User: The target is a bacterial DUF45 domain-containing protein.

Target sequence: MLQSLLKTEIIRLLPKWEKITDLHPTSWQTKYMTFRWGTCNTKIGKIWFNVQLAKRTPECLEYVILHELIHLIEKSHNERFVSFMDKYMPMWR

Starting nanobody, numbered sequentially: EVKLVESGGGLVQPGGSLRLSCAASGSSSFLWLMGWYRQTPGKQRDLVADILGSGAASYGDSVKGRFTISRDNTKNTVYLQMNSLKPEDTAVYYCYGTDLDEVQYWGQGTQVTVSS

Co-folded model of the target and the binder:
Amino acid sequence: MLQSLLKTEIIRLLPKWEKITDLHPTSWQTKYMTFRWGTCNTKIGKIWFNVQLAKRTPECLEYVILHELIHLIEKSHNERFVSFMDKYMPMWR
Amino acid sequence: EVKLVESGGGLVQPGGSLRLSCAASGSSSFLWLMGWYRQTPGKQRDLVADILGSGAASYGDSVKGRFTISRDNTKNTVYLQMNSLKPEDTAVYYCYGTDLDEVQYWGQGTQVTVSS
């Protein structure tokens, strides 16, 4: 139930952010995670979303989507990473 | 390092209200998600509410309509207005926040007791 609802939201929202950023994962999946909201395997371009996002707002999911998309081009949370967040989601902070 | 300090807990009668505050200090890291969990003895922590830097909020089912979360980004502070309190709301309330690195910070907790 929760995982199905989350996948429906990802199907709706991920293409929006792919279009805005021109960043495209090769694949994505959901799984339960204890300590993270999402991860990105930058070698293969796969993004994992925490199923717990299903209990949060769509805006929270959009934050995680953008965060993990940026990891496709920037592995660490450096100044360049932050500049992409500021550009694409100015209200994130 | 970020430190979270809760305040505003206490003893209140059923039907009463309390306002919890949690101030973040120390680090320059922005906490894009801040919120509250609560825990009763012998149980896991339950989500009460959380709020994004944008002001978008989520609530646990048992508190929806009675509690309101808000934040002041200039003060790095999150607030929980708790109305229509019930004995079942008795718990230790923990502030939490998540930074860009997804590091989770937790406060020490503040006791809320709803009893006649």
């Amino acid at each position: 139930m929760l995982q199905s609802l989350l996948k429906t939201e990802i199907i709706r929202l991920l293409p929006k952010w792919e279009k805005i950023t021109d960043l495209h994962p090769t694949s994505w999946q959901t799984k339960y995670m204890t300590f993270r909201w999402g991860t990105c395997n930058t070698k293969i371009g796969k993004i994992w979303f925490n199923v717990q996002l299903a209990k949060r707002t769509p805006e929270c999911l959009e934050y995680v989507i953008l965060h993990e998309l940026i990891h496709l081009i920037e592995k660490s949370h450096n100044e360049r990473f932050v500049s992409f967040m500021d550009k694409y989601m100015p209200m994130w902070r | 390092e970020v430190k979270l300090v809760e305040s505003g807990g206490g003893l209140v009668q059923p039907g009463g209200s309390l306002r919890l505050s949690c101030a973040a200090s120390g680090s320059s890291s922005f906490l894009w998600l801040m919120g509250w969990y609560r825990q009763t003895p012998g149980k896991q922590r339950d989500l009460v509410a959380d709020i994004l830097g944008s002001g978008a909020a989520s609530y646990g089912d048992s508190v929806k309509g009675r509690f309101t979360i808000s934040r002041d980004n200039t003060k790095n502070t999150v607030y929980l207005q708790m109305n229509s309190l019930k004995p079942e709301d008795t718990a230790v309330y923990y502030c939490y926040g998540t930074d860009l690195d997804e590091v989770q910070y937790w406060g020490q907790g503040t006791q809320v007791t709803v009893s006649s």

Model: All structures and effects on binding discussed here are computed predictions, not measurements.

User: What does S to W at position 54 of the nanobody do in the first round?

Model: It outperforms the starting design in silico. In CDR2, S54 hydrogen-bonds to the target's E59, whereas W54 lies against the target's Y63, M89, M91 and W92. The binder's A56 also gains contact with target T57. Covering this aromatic and methionine-rich patch is probably worth more than the lost hydrogen bond. This design becomes the parent sequence.

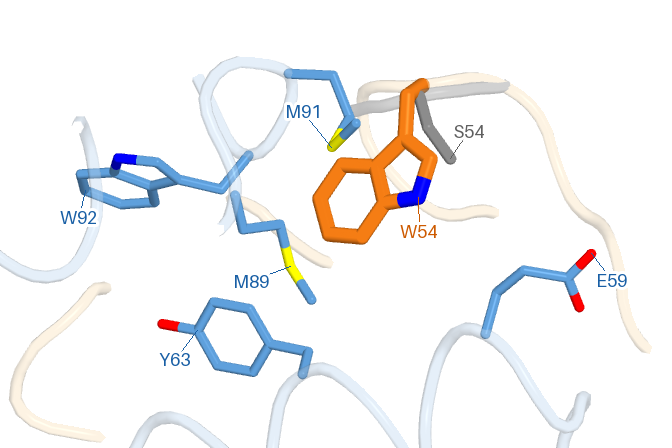
S to W at position 54 near target E59, Y63, M89, M91 and W92, with the old side chain gray, the new one orange and target residues blue. Dashes in these pictures mark polar contacts in a single prediction; the text goes by what most predictions agree on, which may be fewer bonds.

User: What about F to L at position 30, in CDR1?

Model: That underperforms the parent sequence by a wide margin in silico. F30 rests against the target's W92 and R93, while leucine keeps only R93. The aromatic ring seems needed to engage the tryptophan, so F30 stays.

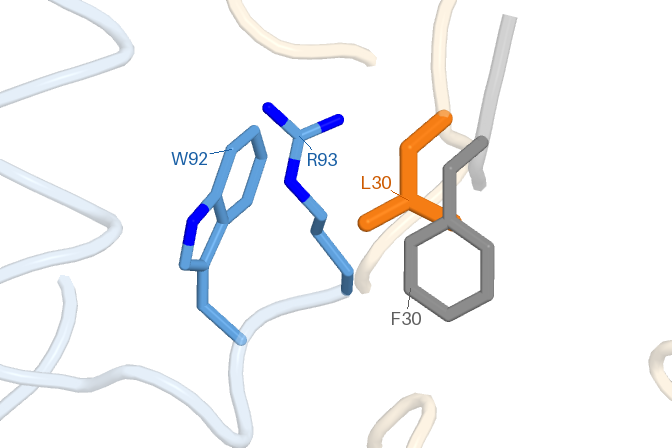
F to L at position 30, with target W92 and R93.

User: And E to G at position 102, in CDR3?

Model: In silico, it underperforms badly and is dropped. E102 touches the target's R36 and hydrogen-bonds to the backbone of W37, though it sits near the like-charged E68. With glycine, the complex cannot be placed reliably. Removing the side chain may cost an anchor and loosen the loop.

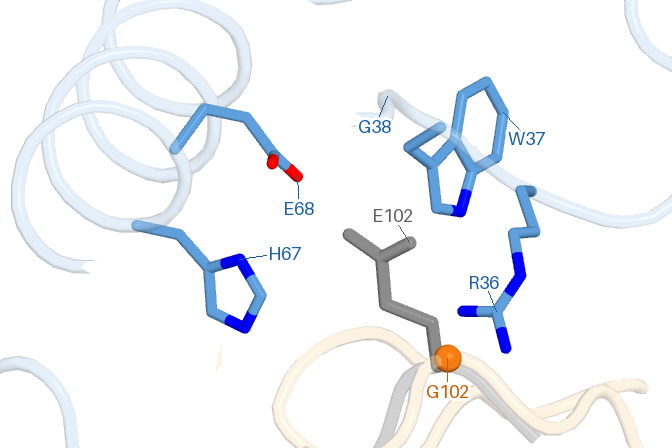
E to G at position 102, with target R36, W37 and E68.

User: How does E to Q at position 102 fare?

Model: Glutamine outperforms the parent sequence in silico. It keeps the contacts with target R36 and W37 and adds hydrogen bonds to the G38 backbone and to E68. The neutral amide has glutamate's reach but can donate hydrogen bonds, which likely turns a repulsion into an attraction. Elsewhere, binder Y96 gains a hydrogen bond to target W37, the binder's L100 backbone gains one to target H77, and binder Q104 meets target F35. Q102 joins the parent sequence.

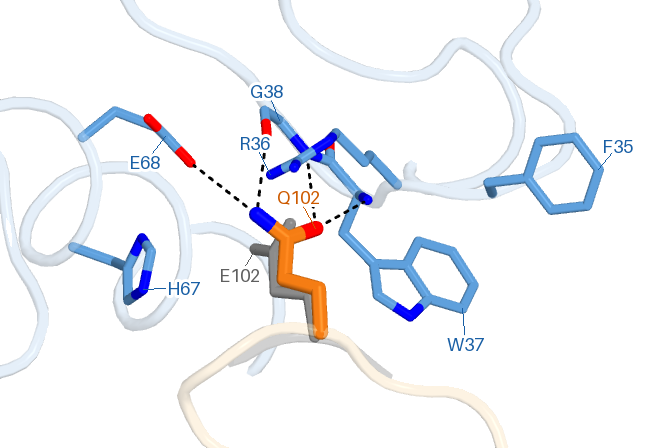
E to Q at position 102, with target R36, W37, G38 and E68.

User: What happens with Q to H at position 104?

Model: The design strongly underperforms in silico, so Q104 remains. Both residues lie against the target's F35, but this CDR3 position's hydrogen bond moves from the target's T34 backbone to that of F35. A rigid ring may suit this loop less than a flexible amide, though so small a shift hardly explains the loss.

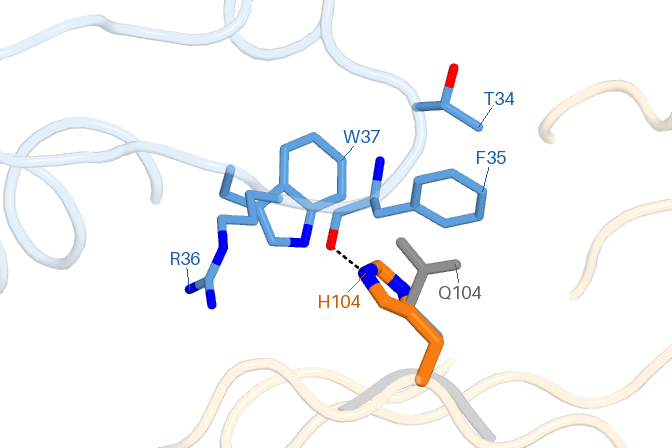
Q to H at position 104, with target T34 and F35.

User: Back in CDR2, what about A to I at position 56?

Model: Isoleucine underperforms in silico and is not kept. It touches the same target residues as alanine, T57 and E59, so the contacts give no clear reason. Branched, nonpolar bulk may simply fit poorly beside these polar residues.

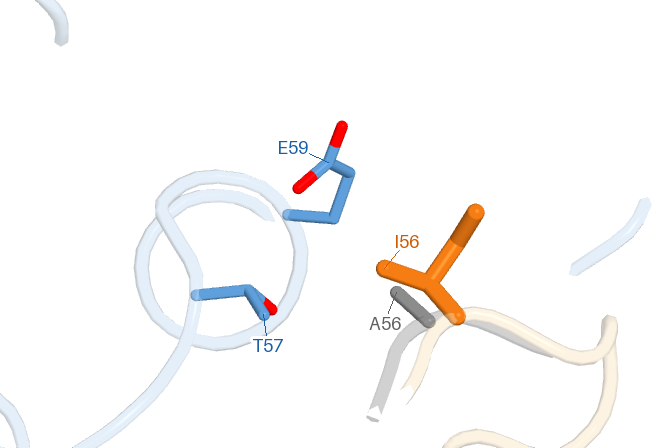
A to I at position 56, with target T57 and E59.

User: What does D to W at position 101 do?

Model: It underperforms heavily in silico, and D101 stays. This CDR3 aspartate both touches and hydrogen-bonds to the target's H77. Tryptophan only touches it, and the binder's L100 backbone also loses its bond to H77. The bulky ring may disturb the loop, but the lost bonds need not be the cause.

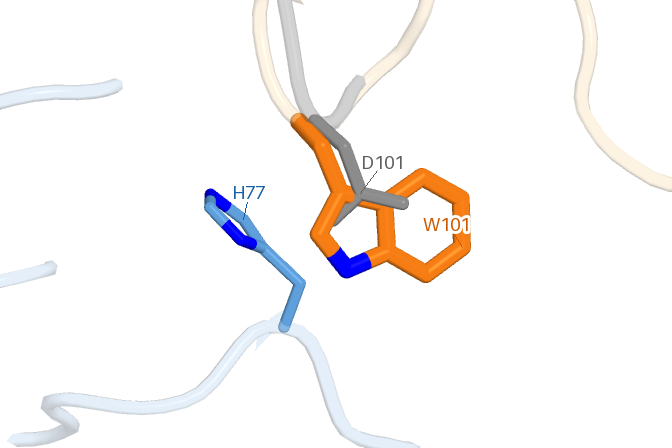
D to W at position 101, with target H77.

User: And T to L at position 98?

Model: The parent sequence holds, as this change underperforms sharply in silico. T98, in CDR3, only grazes the target's W37. Leucine makes fuller contact, but binder L33 loses its own contact with W37, and binder W32 loses a hydrogen bond to target Y63. The larger side chain appears to displace CDR1.

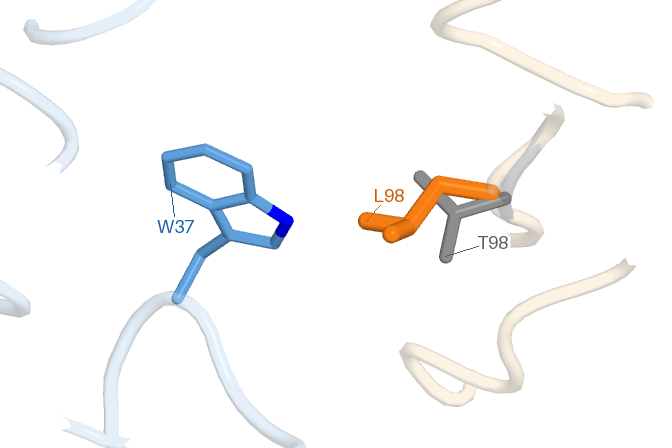
T to L at position 98, with target W37.

User: How about Y to I at position 96?

Model: It falls far behind, underperforming in silico, and is discarded. Y96, at the base of CDR3, hydrogen-bonds to the target's W37, while isoleucine has no consistent contact with the target. Binder W32 again loses its bond to target Y63. Tyrosine's length and hydroxyl probably both matter.

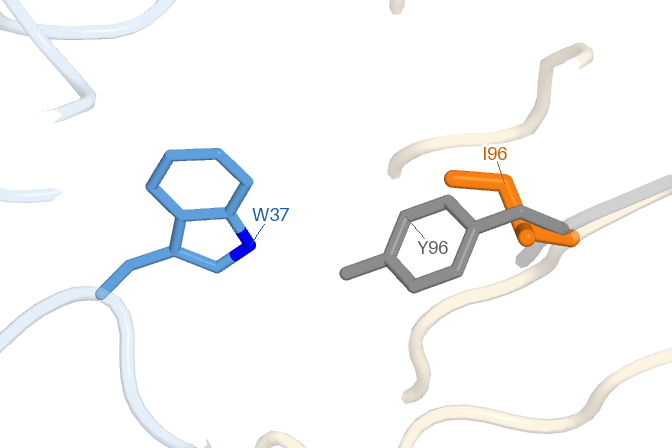
Y to I at position 96, with target W37.

User: What comes of L to F at position 100?

Model: Phenylalanine greatly underperforms in silico, so L100 is retained. This CDR3 leucine nestles among the target's H67, H77, F81 and W92. The ring also reaches V82 and M85, and the backbone hydrogen bond switches from target H77 to H67. Binder Q102 gains target H67 but loses R36 and G38, and binder W32 loses its bond to target Y63. The extra bulk seems to shift the surrounding interface.

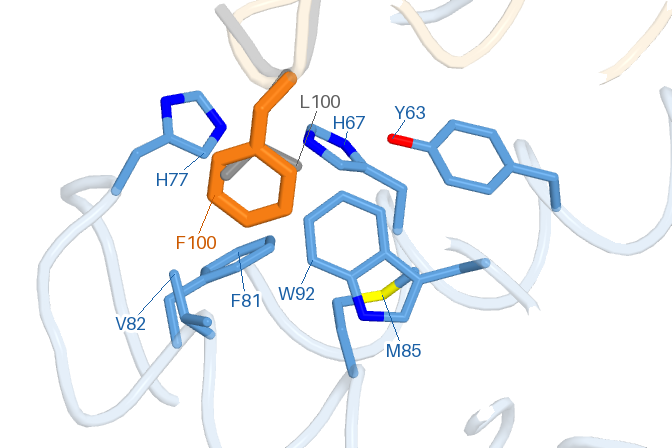
L to F at position 100, with target H67, H77, F81, V82, M85 and W92.

User: What about Q to N at position 102?

Model: In silico, asparagine underperforms severely, and Q102 stays. Glutamine links the target's R36, W37, G38 and E68, whereas asparagine yields no trustworthy model of the complex. It carries the same amide on a chain one carbon shorter, which suggests that reach matters, as the glycine result also implies.

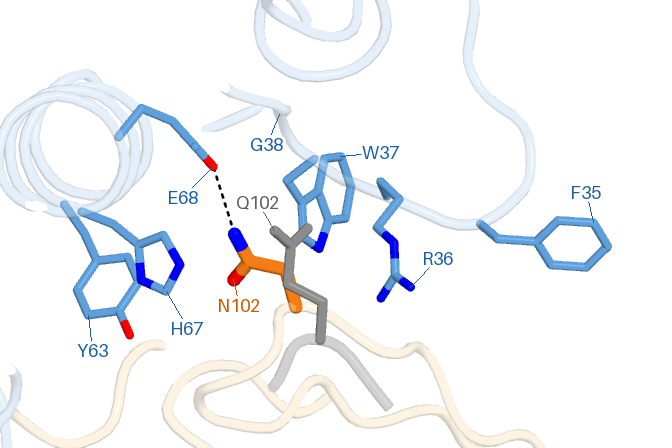
Q to N at position 102, with target R36, W37, G38 and E68.

User: And L to H at position 100?

Model: This change underperforms by a large margin in silico and is set aside. Histidine keeps the target's H77 and W92 and adds V82, but no longer packs against H67 or F81. Its backbone bond moves to target H67, which binder Q102 now touches too. A flat, polar ring probably fills this largely hydrophobic pocket less well than leucine.

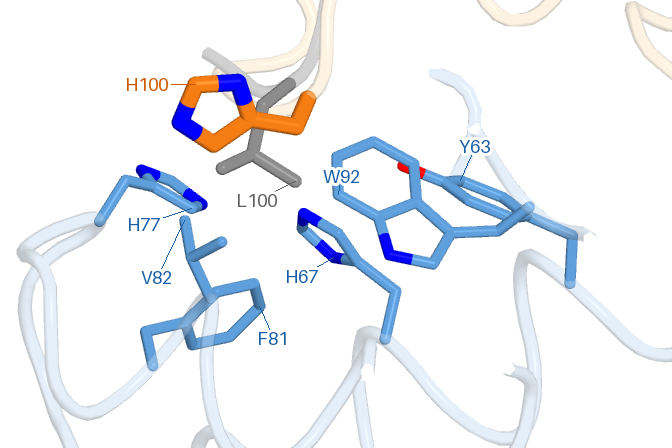
L to H at position 100, with target H67, H77, F81, V82 and W92.

User: How does L to W at position 100 compare?

Model: Tryptophan also underperforms drastically in silico, leaving the parent sequence unchanged. Leucine's fit among the target's H67, H77, F81 and W92 gives way to an uncertain arrangement with no contacts to interpret. All three ring replacements fare poorly, so the pocket seems to prefer a compact aliphatic shape.

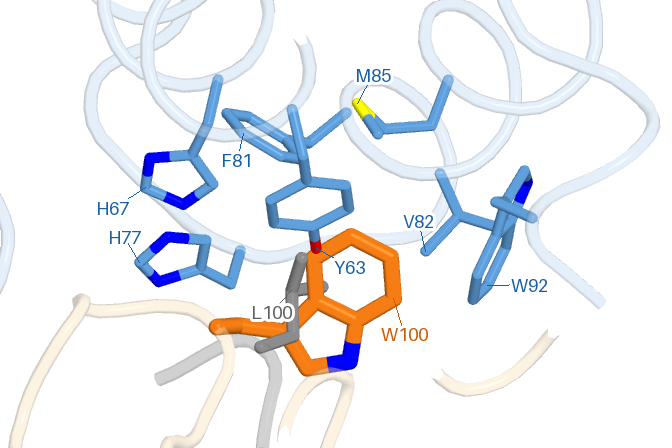
L to W at position 100, with target H67, H77, F81 and W92.

User: What happens with W to F at position 54?

Model: It underperforms in silico, so W54 is kept. Phenylalanine touches the target's E59 and M91 but gives up Y63, M89 and W92, and binder A56 loses target T57. Like serine, it appears too small to span the patch that tryptophan covers.

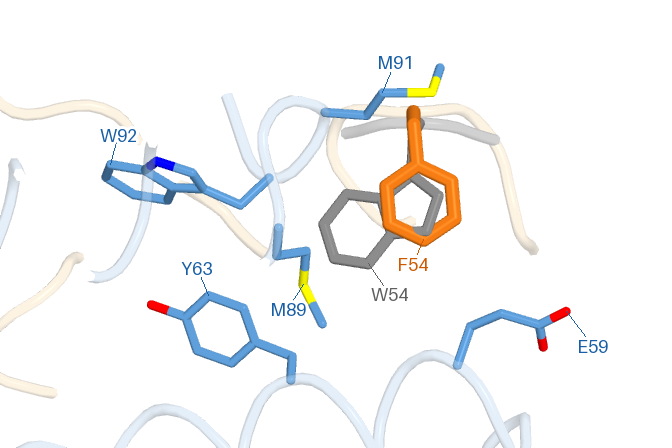
W to F at position 54, with target E59, Y63, M89, M91 and W92.

User: What about F to D at position 30?

Model: Aspartate underperforms substantially in silico and is not carried forward. Where F30 lies against the target's W92 and R93, D30 merely brushes W92 and forms no salt bridge with R93. Binder Q102 gains some packing against target W37, without making up the loss. As with leucine, the missing aromatic face is the likely cause.

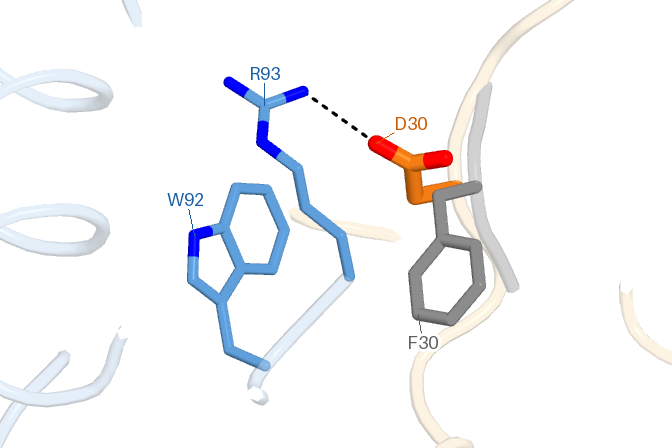
F to D at position 30, with target W92 and R93.

User: And L to F at position 33, also in CDR1?

Model: The result is a design that underperforms steeply in silico, so L33 remains. Phenylalanine keeps leucine's contact with the target's W37 and adds C60. However, binder W32 loses target C60 and its bond to Y63, and binder Y96 loses its bond to target W37. Crowding near W37 may be responsible, much as at position 98.

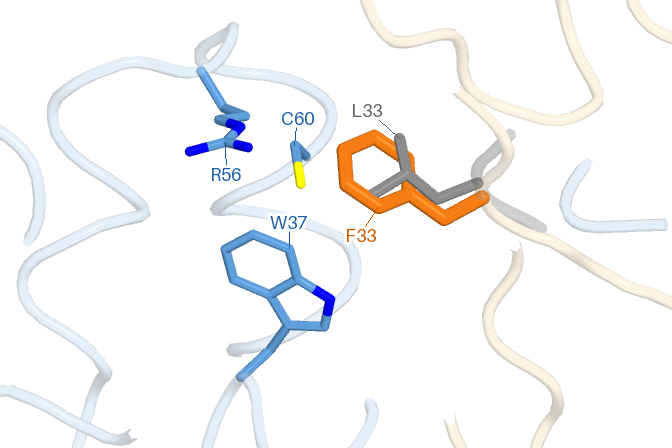
L to F at position 33, with target W37 and C60.

User: What does D to R at position 101 do?

Model: Arginine outperforms the parent sequence in silico and is kept. It still lies against the target's H77 but lacks aspartate's hydrogen bond, so the contacts don't explain the gain. That bond is evidently dispensable in the model. A flexible, charged chain may suit this spot better than tryptophan's rigid ring.

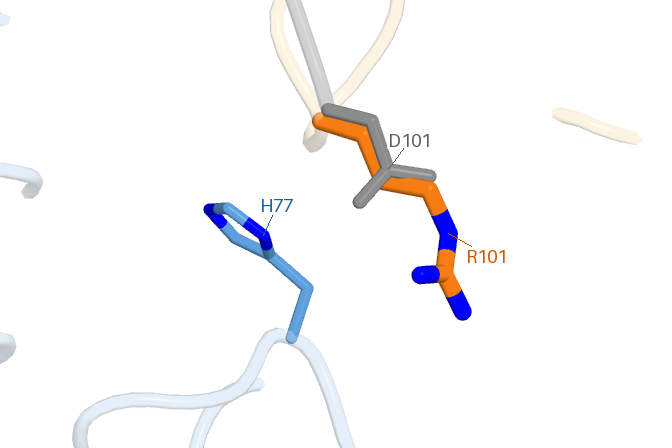
D to R at position 101, with target H77.

User: Which design is best overall, and what does this target want from a binder?

Model: The best combines S to W at position 54, E to Q at position 102 and D to R at position 101. It far outperforms the starting design in silico, with a confidently predicted interface.

Its sequence: EVKLVESGGGLVQPGGSLRLSCAASGSSSFLWLMGWYRQTPGKQRDLVADILGWGAASYGDSVKGRFTISRDNTKNTVYLQMNSLKPEDTAVYYCYGTDLRQVQYWGQGTQVTVSS

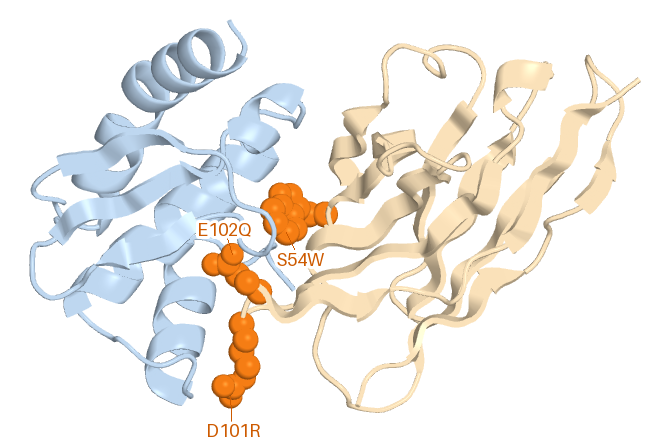
The whole final complex, with the target pale blue, the binder pale orange and the changed side chains as orange spheres.

The predictions favor three nonpolar anchors around the target's W92: an aromatic ring at binder position 30, tryptophan at 54 to span the neighboring methionine-rich patch, and leucine at 100 in the pocket by target H77 and F81.

On the polar side, they favor glutamine at 102, long enough to bridge the target's backbone and E68, along with tyrosine at 96, glutamine at 104 and arginine at 101. The binder's W32 contacts with target W37, C60 and Y63, and its D50 salt bridge to target R56, also appear in the best design, though neither position is varied.

The predictions argue against extra bulk at 33, 56, 98 and 100, tryptophan at 101, and a short or acidic side chain at 102. Above all, they disfavor gaining a contact at the expense of neighboring ones.